A binder for this site on a GST N-terminal domain-containing protein from Gammaproteobacteria faces a mixed surface. Aromatic rings, methionines and prolines lie among loops with exposed backbone and a few charges. Covering the greasy groups can drive binding, but any polar group buried along with them needs a partner to replace water.

The target sequence is: MSENYTLYQYESCPFCYRVRLFLDEAGITLQLKDTMMDQGAFVELIRGGGSPTVPCLRIEDSSGDVRWLYESLDIIKFLKERKNQGNGFVD

The starting antibody Fv is: VH: QVQLVQSGAEVKKPGASVKVSCKAFGYNFLEYLIHWVRQAPGQGLEWVGWIFPQYNVTNYAQKFQGRVTMTRDTSISTAYMELSRLRSDDTAVYYCARTPPGDMYMDIWGQGTMVTVSS VL: DIQMTQSPSSVSASVGDRVTIACRASESVGSRLNWYQQRPGKAPQLLIYAADRLQSGVPSRFSGSGSGTDFTLTINSLQPEDFATYYCQQHKTLTHTFGGGTKLEIK

All structures here are modeled, and every statement about binding is a prediction drawn from those models, with nothing measured. Antibody residues carry H: or L: for the heavy or light chain, target residues have no prefix, and numbering is sequential along each chain. Each trial is compared with the parent sequence, the best design up to that point.

## Trial 1: L:Arg32

In CDR-L1, L:Arg32 lies against Tyr70 and forms a salt bridge with Glu71. What does L:Arg32 to Phe do?

Predicted affinity is lower, and the variant cannot be placed reliably on the target. A phenyl ring might suit Tyr70, but it cannot replace the charge pair.

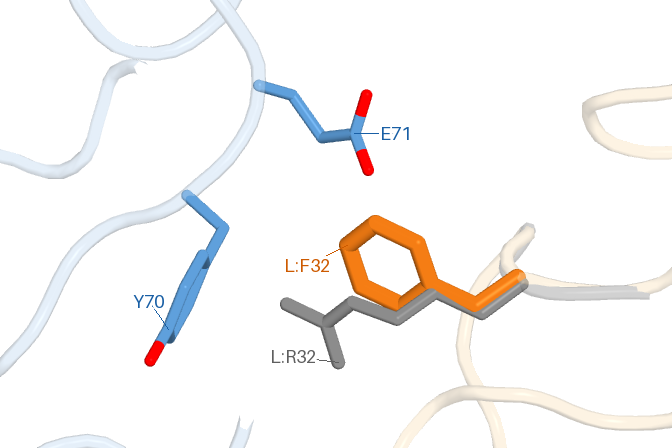
L:Arg32 to Phe is overlaid on the parent's pose near Tyr70 and Glu71, with the old side chain gray, the new one orange and target residues blue. Here and below, any dashes link polar atoms that lie close in one sampled model; only those that persist from model to model count as bonds in the text.

## Trial 2: H:Glu31 and H:Tyr55

H:Glu31 in CDR-H1 touches Met36, while H:Tyr55 in CDR-H2 meets Gln39 and Phe42 and hydrogen-bonds to the backbone from Thr35 to Gln39. How do H:Glu31 to Asp and H:Tyr55 to Ala fare together?

The calculation disfavors them and yields no dependable pose. Losing the tyrosine's ring and hydroxyl is a plausible cause, though the shorter acid may contribute.

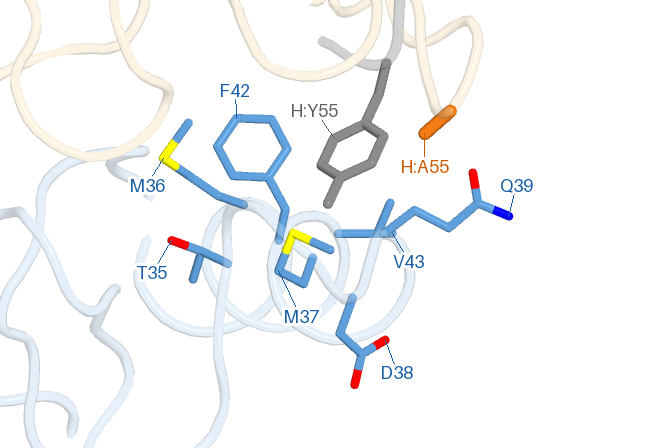
H:Tyr55 to Ala is shown beside Thr35 through Gln39 and Phe42.

## Trial 3: H:Trp50 and H:Gln54

In CDR-H2, H:Trp50 covers Phe42, Ile46 and Pro52, and H:Gln54 hydrogen-bonds to the Met36 backbone. What follows from H:Trp50 to Met with H:Gln54 to Tyr?

The pair is computed to be unfavorable. Its contacts are uncertain, but giving up either the broad indole or the amide's hydrogen bond could explain the result.

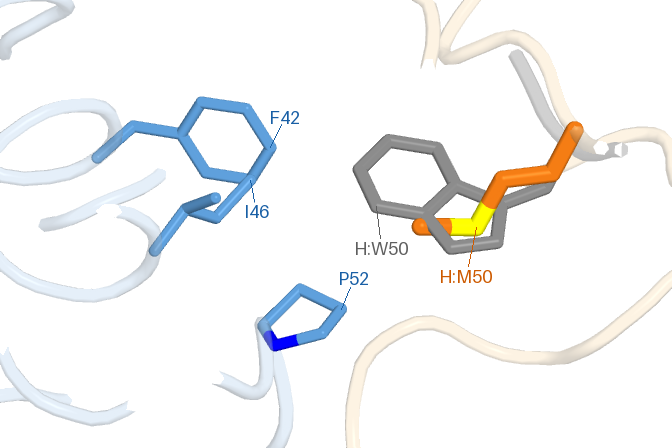
H:Trp50 to Met appears with Phe42, Ile46 and Pro52.

## Trial 4: H:Leu33

H:Leu33 in CDR-H1 only grazes Pro52. Does H:Leu33 to Thr make a difference?

It lowers predicted affinity, and no clear binding geometry emerges. A shorter, more polar side chain probably does even less to cover the proline.

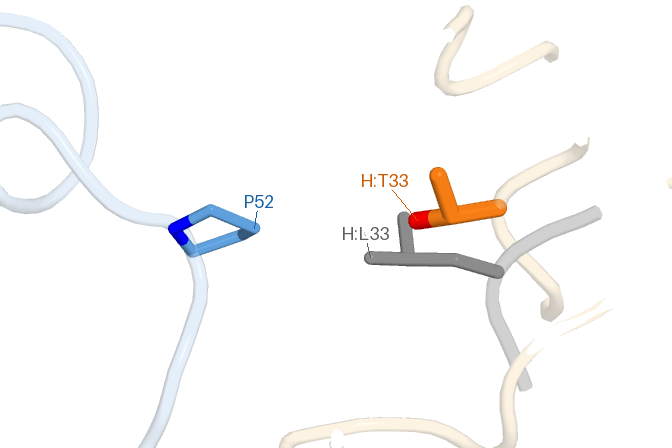
H:Leu33 to Thr is drawn next to Pro52.

## Trial 5: H:Gly102 and L:Leu94

H:Gly102 in CDR-H3 skims Cys13, Phe15, Thr53 and Val54. L:Leu94 in CDR-L3 touches Gly50 and Ser51, sharing a backbone hydrogen bond with Gly50. What happens with H:Gly102 to Glu and L:Leu94 to Phe?

The variant is disfavored by the calculation, with its placement unresolved. A charge among largely nonpolar groups may be costly, or the new ring may crowd the Gly50 loop.

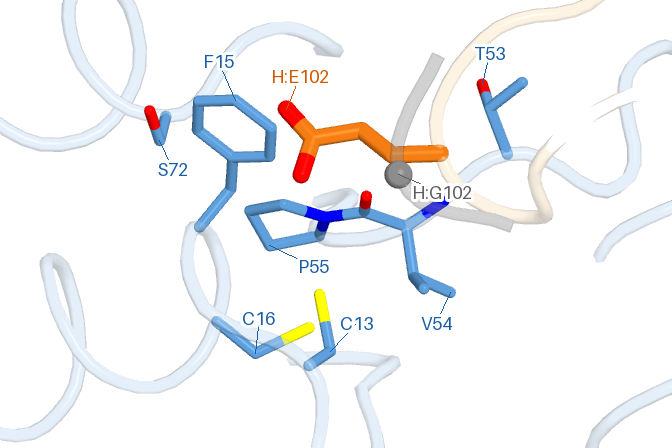
H:Gly102 to Glu is shown among Cys13, Phe15, Thr53 and Val54.

## Trial 6: H:Leu33

The parent sequence is still the starting one, with H:Leu33 just reaching Pro52. What about H:Leu33 to Phe?

Predicted affinity is much higher, and this becomes the parent sequence. The ring contacts both Phe42 and Pro52, while L:Leu94 trades Ser51 for Ile46. Phenylalanine seems to fill a hydrophobic gap that leucine and threonine leave open.

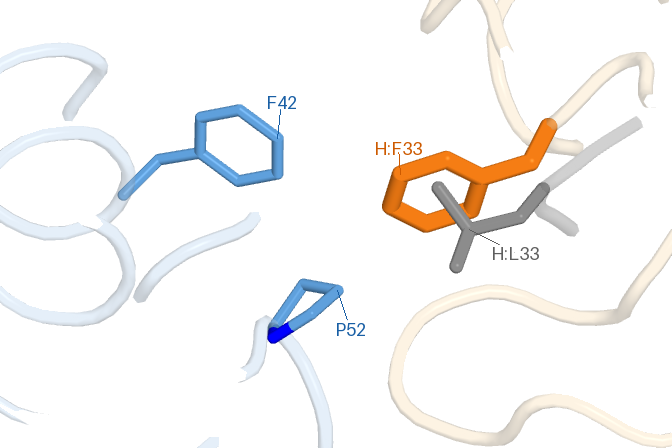
H:Leu33 to Phe appears with Phe42 and Pro52.

## Trial 7: L:Ser31 and L:Leu94

L:Ser31 in CDR-L1 brushes Glu71, and L:Leu94 now rests against Ile46 and Gly50. How does L:Ser31 to Asp fare alongside L:Leu94 to Phe?

The calculation strongly disfavors the pair and offers no trustworthy pose. Aspartate may repel Glu71. Both variants containing L:Phe94 lose ground, which casts suspicion on that ring, although neither isolates it.

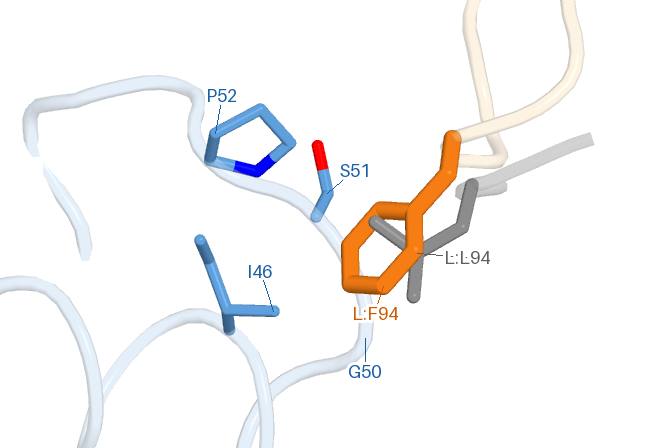
L:Leu94 to Phe is drawn beside Ile46, Gly50, Ser51 and Pro52.

## Trial 8: H:Tyr55 and H:Gly102

H:Tyr55 now hydrogen-bonds to the Thr35 and Met36 backbone and touches Gln39 and Phe42. H:Gly102 shares a backbone hydrogen bond with Val54. What comes of H:Tyr55 to Trp with H:Gly102 to Phe?

The combination is computed to be favorable, and both substitutions are kept. H:Trp55 retains the Thr35 bond and spreads across Met36 through Gln39 and Phe42. H:Phe102 meets Cys13 and Phe15, while H:Pro101 takes over the Val54 bond. L:Arg32 leaves Tyr70, and L:Arg53 no longer sits near the like-charged Arg18. Added nonpolar burial probably helps, but neither ring can be credited alone.

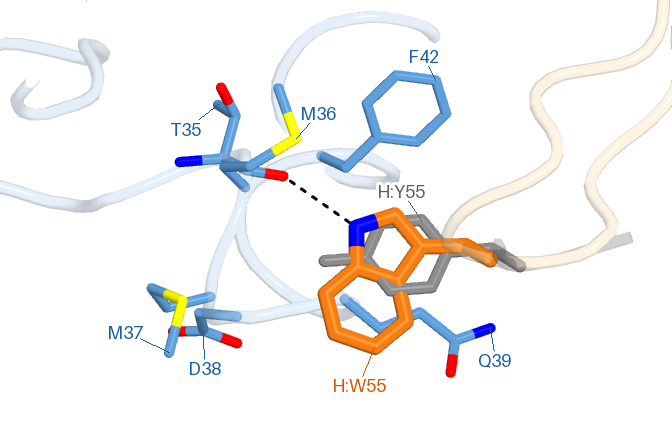
H:Tyr55 to Trp is shown along Thr35 through Gln39 and Phe42.

## Trial 9: H:Met104

H:Met104 in CDR-H3 leans on Pro52 and Thr53. What is the effect of H:Met104 to Gly?

Predicted affinity is higher, so glycine stays. It makes no lasting target contact, but H:Glu31 gains packing and a hydrogen bond with Tyr10, and L:Arg32 returns to Tyr70. The local contacts do not explain the gain; removing bulk may let neighboring loops settle.

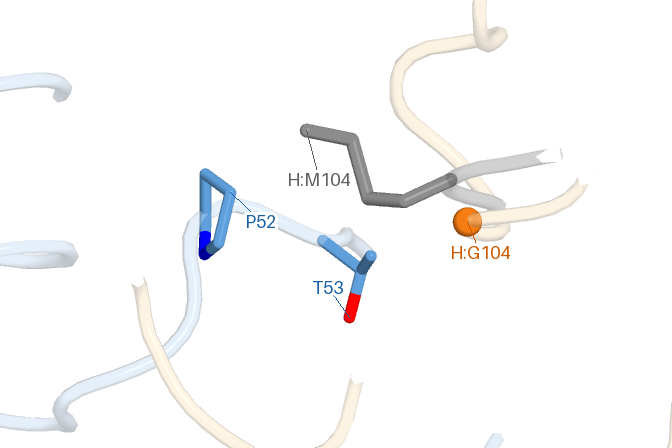
H:Met104 to Gly appears beside Pro52 and Thr53.

## Trial 10: H:Leu30 and H:Phe33

In CDR-H1, H:Leu30 scarcely reaches Met36, and H:Phe33 contacts Phe42 and Pro52. Where do H:Leu30 to Thr and H:Phe33 to Tyr lead?

They are favored by the calculation and join the parent sequence. H:Tyr33 keeps both ring contacts and adds a hydrogen bond to the Pro52 backbone, while H:Thr30 remains peripheral. H:Trp50 also picks up Ile46, and L:Lys92 gains a backbone hydrogen bond to Ser51. The tyrosine hydroxyl is the likelier cause, though it is not tested separately.

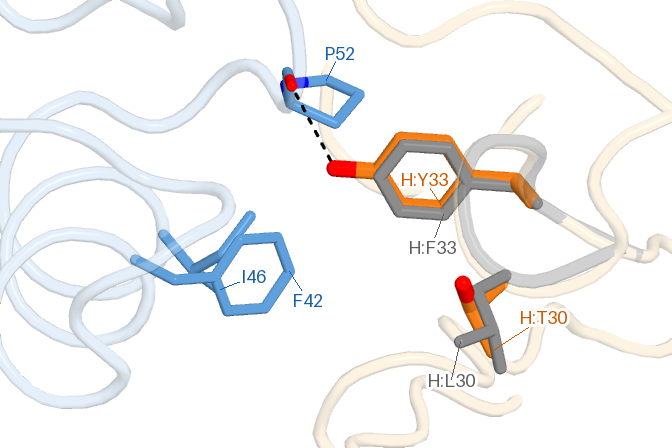
H:Phe33 to Tyr and H:Leu30 to Thr are drawn with Phe42, Ile46 and Pro52.

## Trial 11: H:Phe102

H:Phe102 now covers Cys13, Pro14 and Phe15. How does H:Phe102 to Ile compare?

Predicted affinity is much lower. Isoleucine reaches Cys13 and Phe15 but misses Pro14, and H:Glu31 loses its hydrogen bond to Tyr10. Hydrophobicity alone appears insufficient here, and the ring's reach and flat shape probably matter.

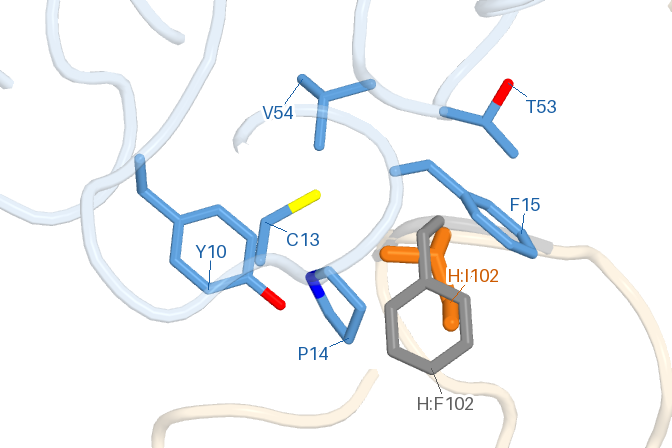
H:Phe102 to Ile is shown near Tyr10, Cys13, Pro14 and Phe15.

## Trial 12: H:Glu31 and L:Ser31

H:Glu31 hydrogen-bonds to Tyr10 and touches Met36, whereas L:Ser31 has no consistent partner. What do H:Glu31 to Met and L:Ser31 to Arg bring?

Predicted affinity is essentially unchanged, and the parent sequence stands. H:Met31 lies against Tyr10 and Met36, and L:Arg31 finds no stable contact. Met36 gains packing from H:Pro101 and loses it from H:Gln54. Nonpolar contact may roughly offset the lost hydrogen bond.

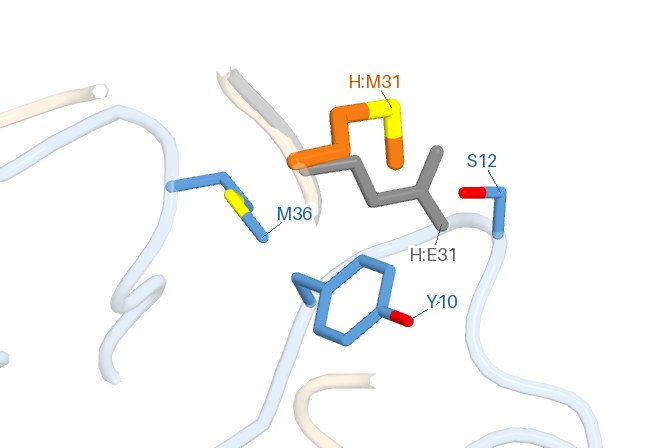
H:Glu31 to Met appears with Tyr10, Ser12 and Met36.

## Trial 13: H:Phe52 and H:Phe102

H:Phe52 in CDR-H2 bridges Met36 and Phe42, and H:Phe102 spans Cys13 through Phe15. What results from H:Phe52 to Tyr with H:Phe102 to Asn?

The pair is computed to be highly unfavorable. H:Tyr52 keeps only Phe42, and H:Asn102 only Phe15. Both add polarity at greasy patches. The earlier isoleucine result suggests that losing the H:Phe102 ring accounts for at least part of the cost.

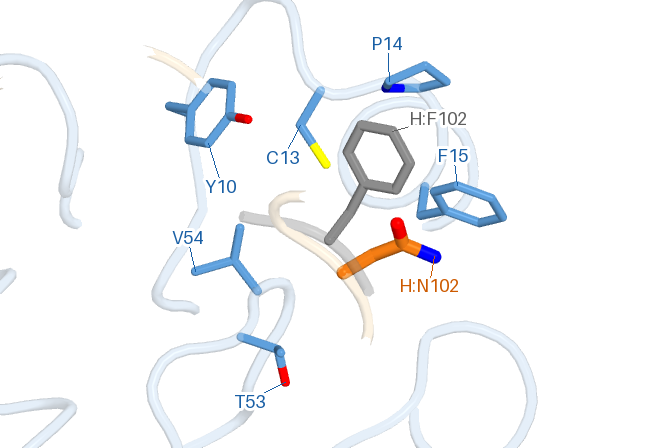
H:Phe102 to Asn is drawn near Cys13, Pro14 and Phe15.

## Trial 14: H:Trp50 and L:Arg32

H:Trp50 touches Ile46. L:Arg32 pairs with Glu71, rests on Tyr70 and hydrogen-bonds to Ser51 and Thr53. How does the design respond to H:Trp50 to Ile and L:Arg32 to Ser?

Its predicted affinity is far lower. Neither new residue holds a target contact, L:Lys92 loses its Ser51 bond, and L:Leu94 loses packing against Gly50 and Ser51. The shorter side chains probably cannot span the gap, although their separate costs are unknown.

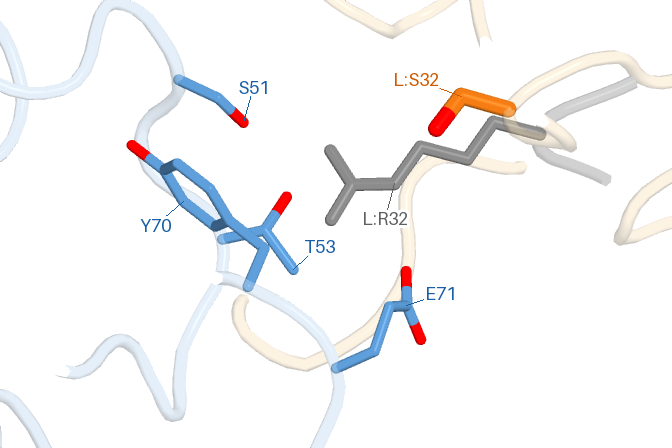
L:Arg32 to Ser is shown with Ser51, Thr53, Tyr70 and Glu71.

## Trial 15: H:Phe52 and H:Gln54

H:Phe52 contacts Met36 and Phe42, while H:Gln54 touches Met36 and hydrogen-bonds to its backbone. What do H:Phe52 to Trp and H:Gln54 to Val do together?

They are strongly disfavored by the calculation. Both positions keep their packing partners, but valine cannot make the amide's hydrogen bond, and the bonds from H:Glu31 to Tyr10 and L:Lys92 to Ser51 also vanish. The larger indole may nudge the interface out of register.

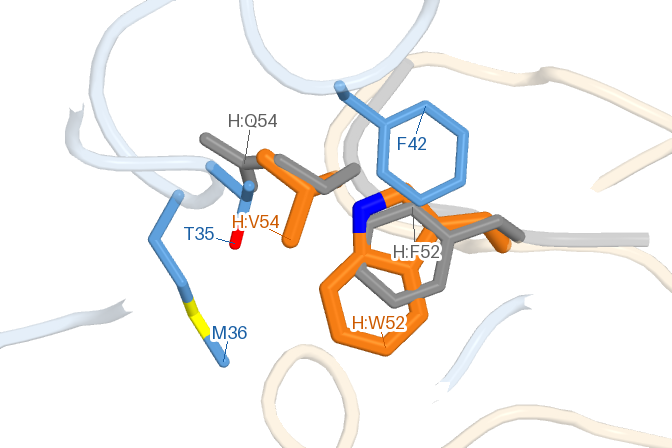
H:Phe52 to Trp and H:Gln54 to Val appear beside Thr35, Met36 and Phe42.

## What the target asks of a binder

The best design comes from trial 10, with predicted affinity far higher than at the start. It carries H:Leu30 to Thr, H:Leu33 to Tyr, H:Tyr55 to Trp, H:Gly102 to Phe and H:Met104 to Gly.

Its sequence is: VH: QVQLVQSGAEVKKPGASVKVSCKAFGYNFTEYYIHWVRQAPGQGLEWVGWIFPQWNVTNYAQKFQGRVTMTRDTSISTAYMELSRLRSDDTAVYYCARTPPFDGYMDIWGQGTMVTVSS VL: DIQMTQSPSSVSASVGDRVTIACRASESVGSRLNWYQQRPGKAPQLLIYAADRLQSGVPSRFSGSGSGTDFTLTINSLQPEDFATYYCQQHKTLTHTFGGGTKLEIK

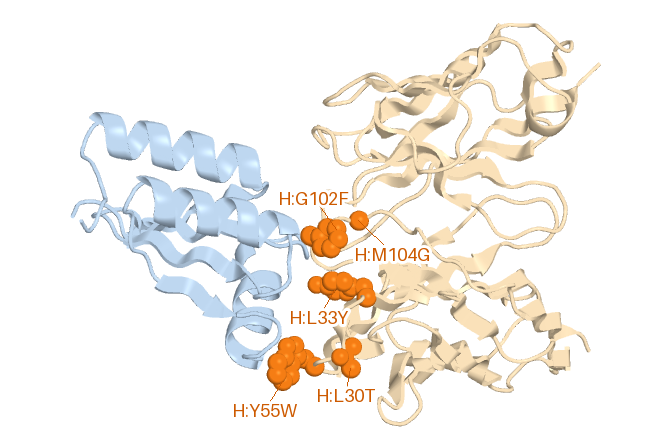
The final complex shows the target in pale blue and the binder in pale orange, with substituted side chains as orange spheres.

The predictions favor aromatic rings on two patches: one at H:33 against Phe42 and Pro52, and phenylalanine at H:102 over Cys13, Pro14 and Phe15. Single substitutions support both. Paired trials suggest keeping H:Trp50 at Ile46, H:Phe52 and H:Trp55 around Met36 and Phe42, and L:Leu94 beside Gly50.

Around these patches, the favored designs give the target's polar groups partners. H:Tyr33, H:Gln54, H:Trp55, H:Pro101 and L:Leu94 hydrogen-bond to exposed backbone, and the long, positive L:Arg32 meets Glu71. Glycine is preferred to methionine at H:104, while H:31 appears to tolerate either glutamate or methionine.

The calculations argue against shrinking the central rings, removing the arginine, or placing polar side chains at H:102. They favor added bulk where it fills a gap and leaves the surrounding polar groups with partners.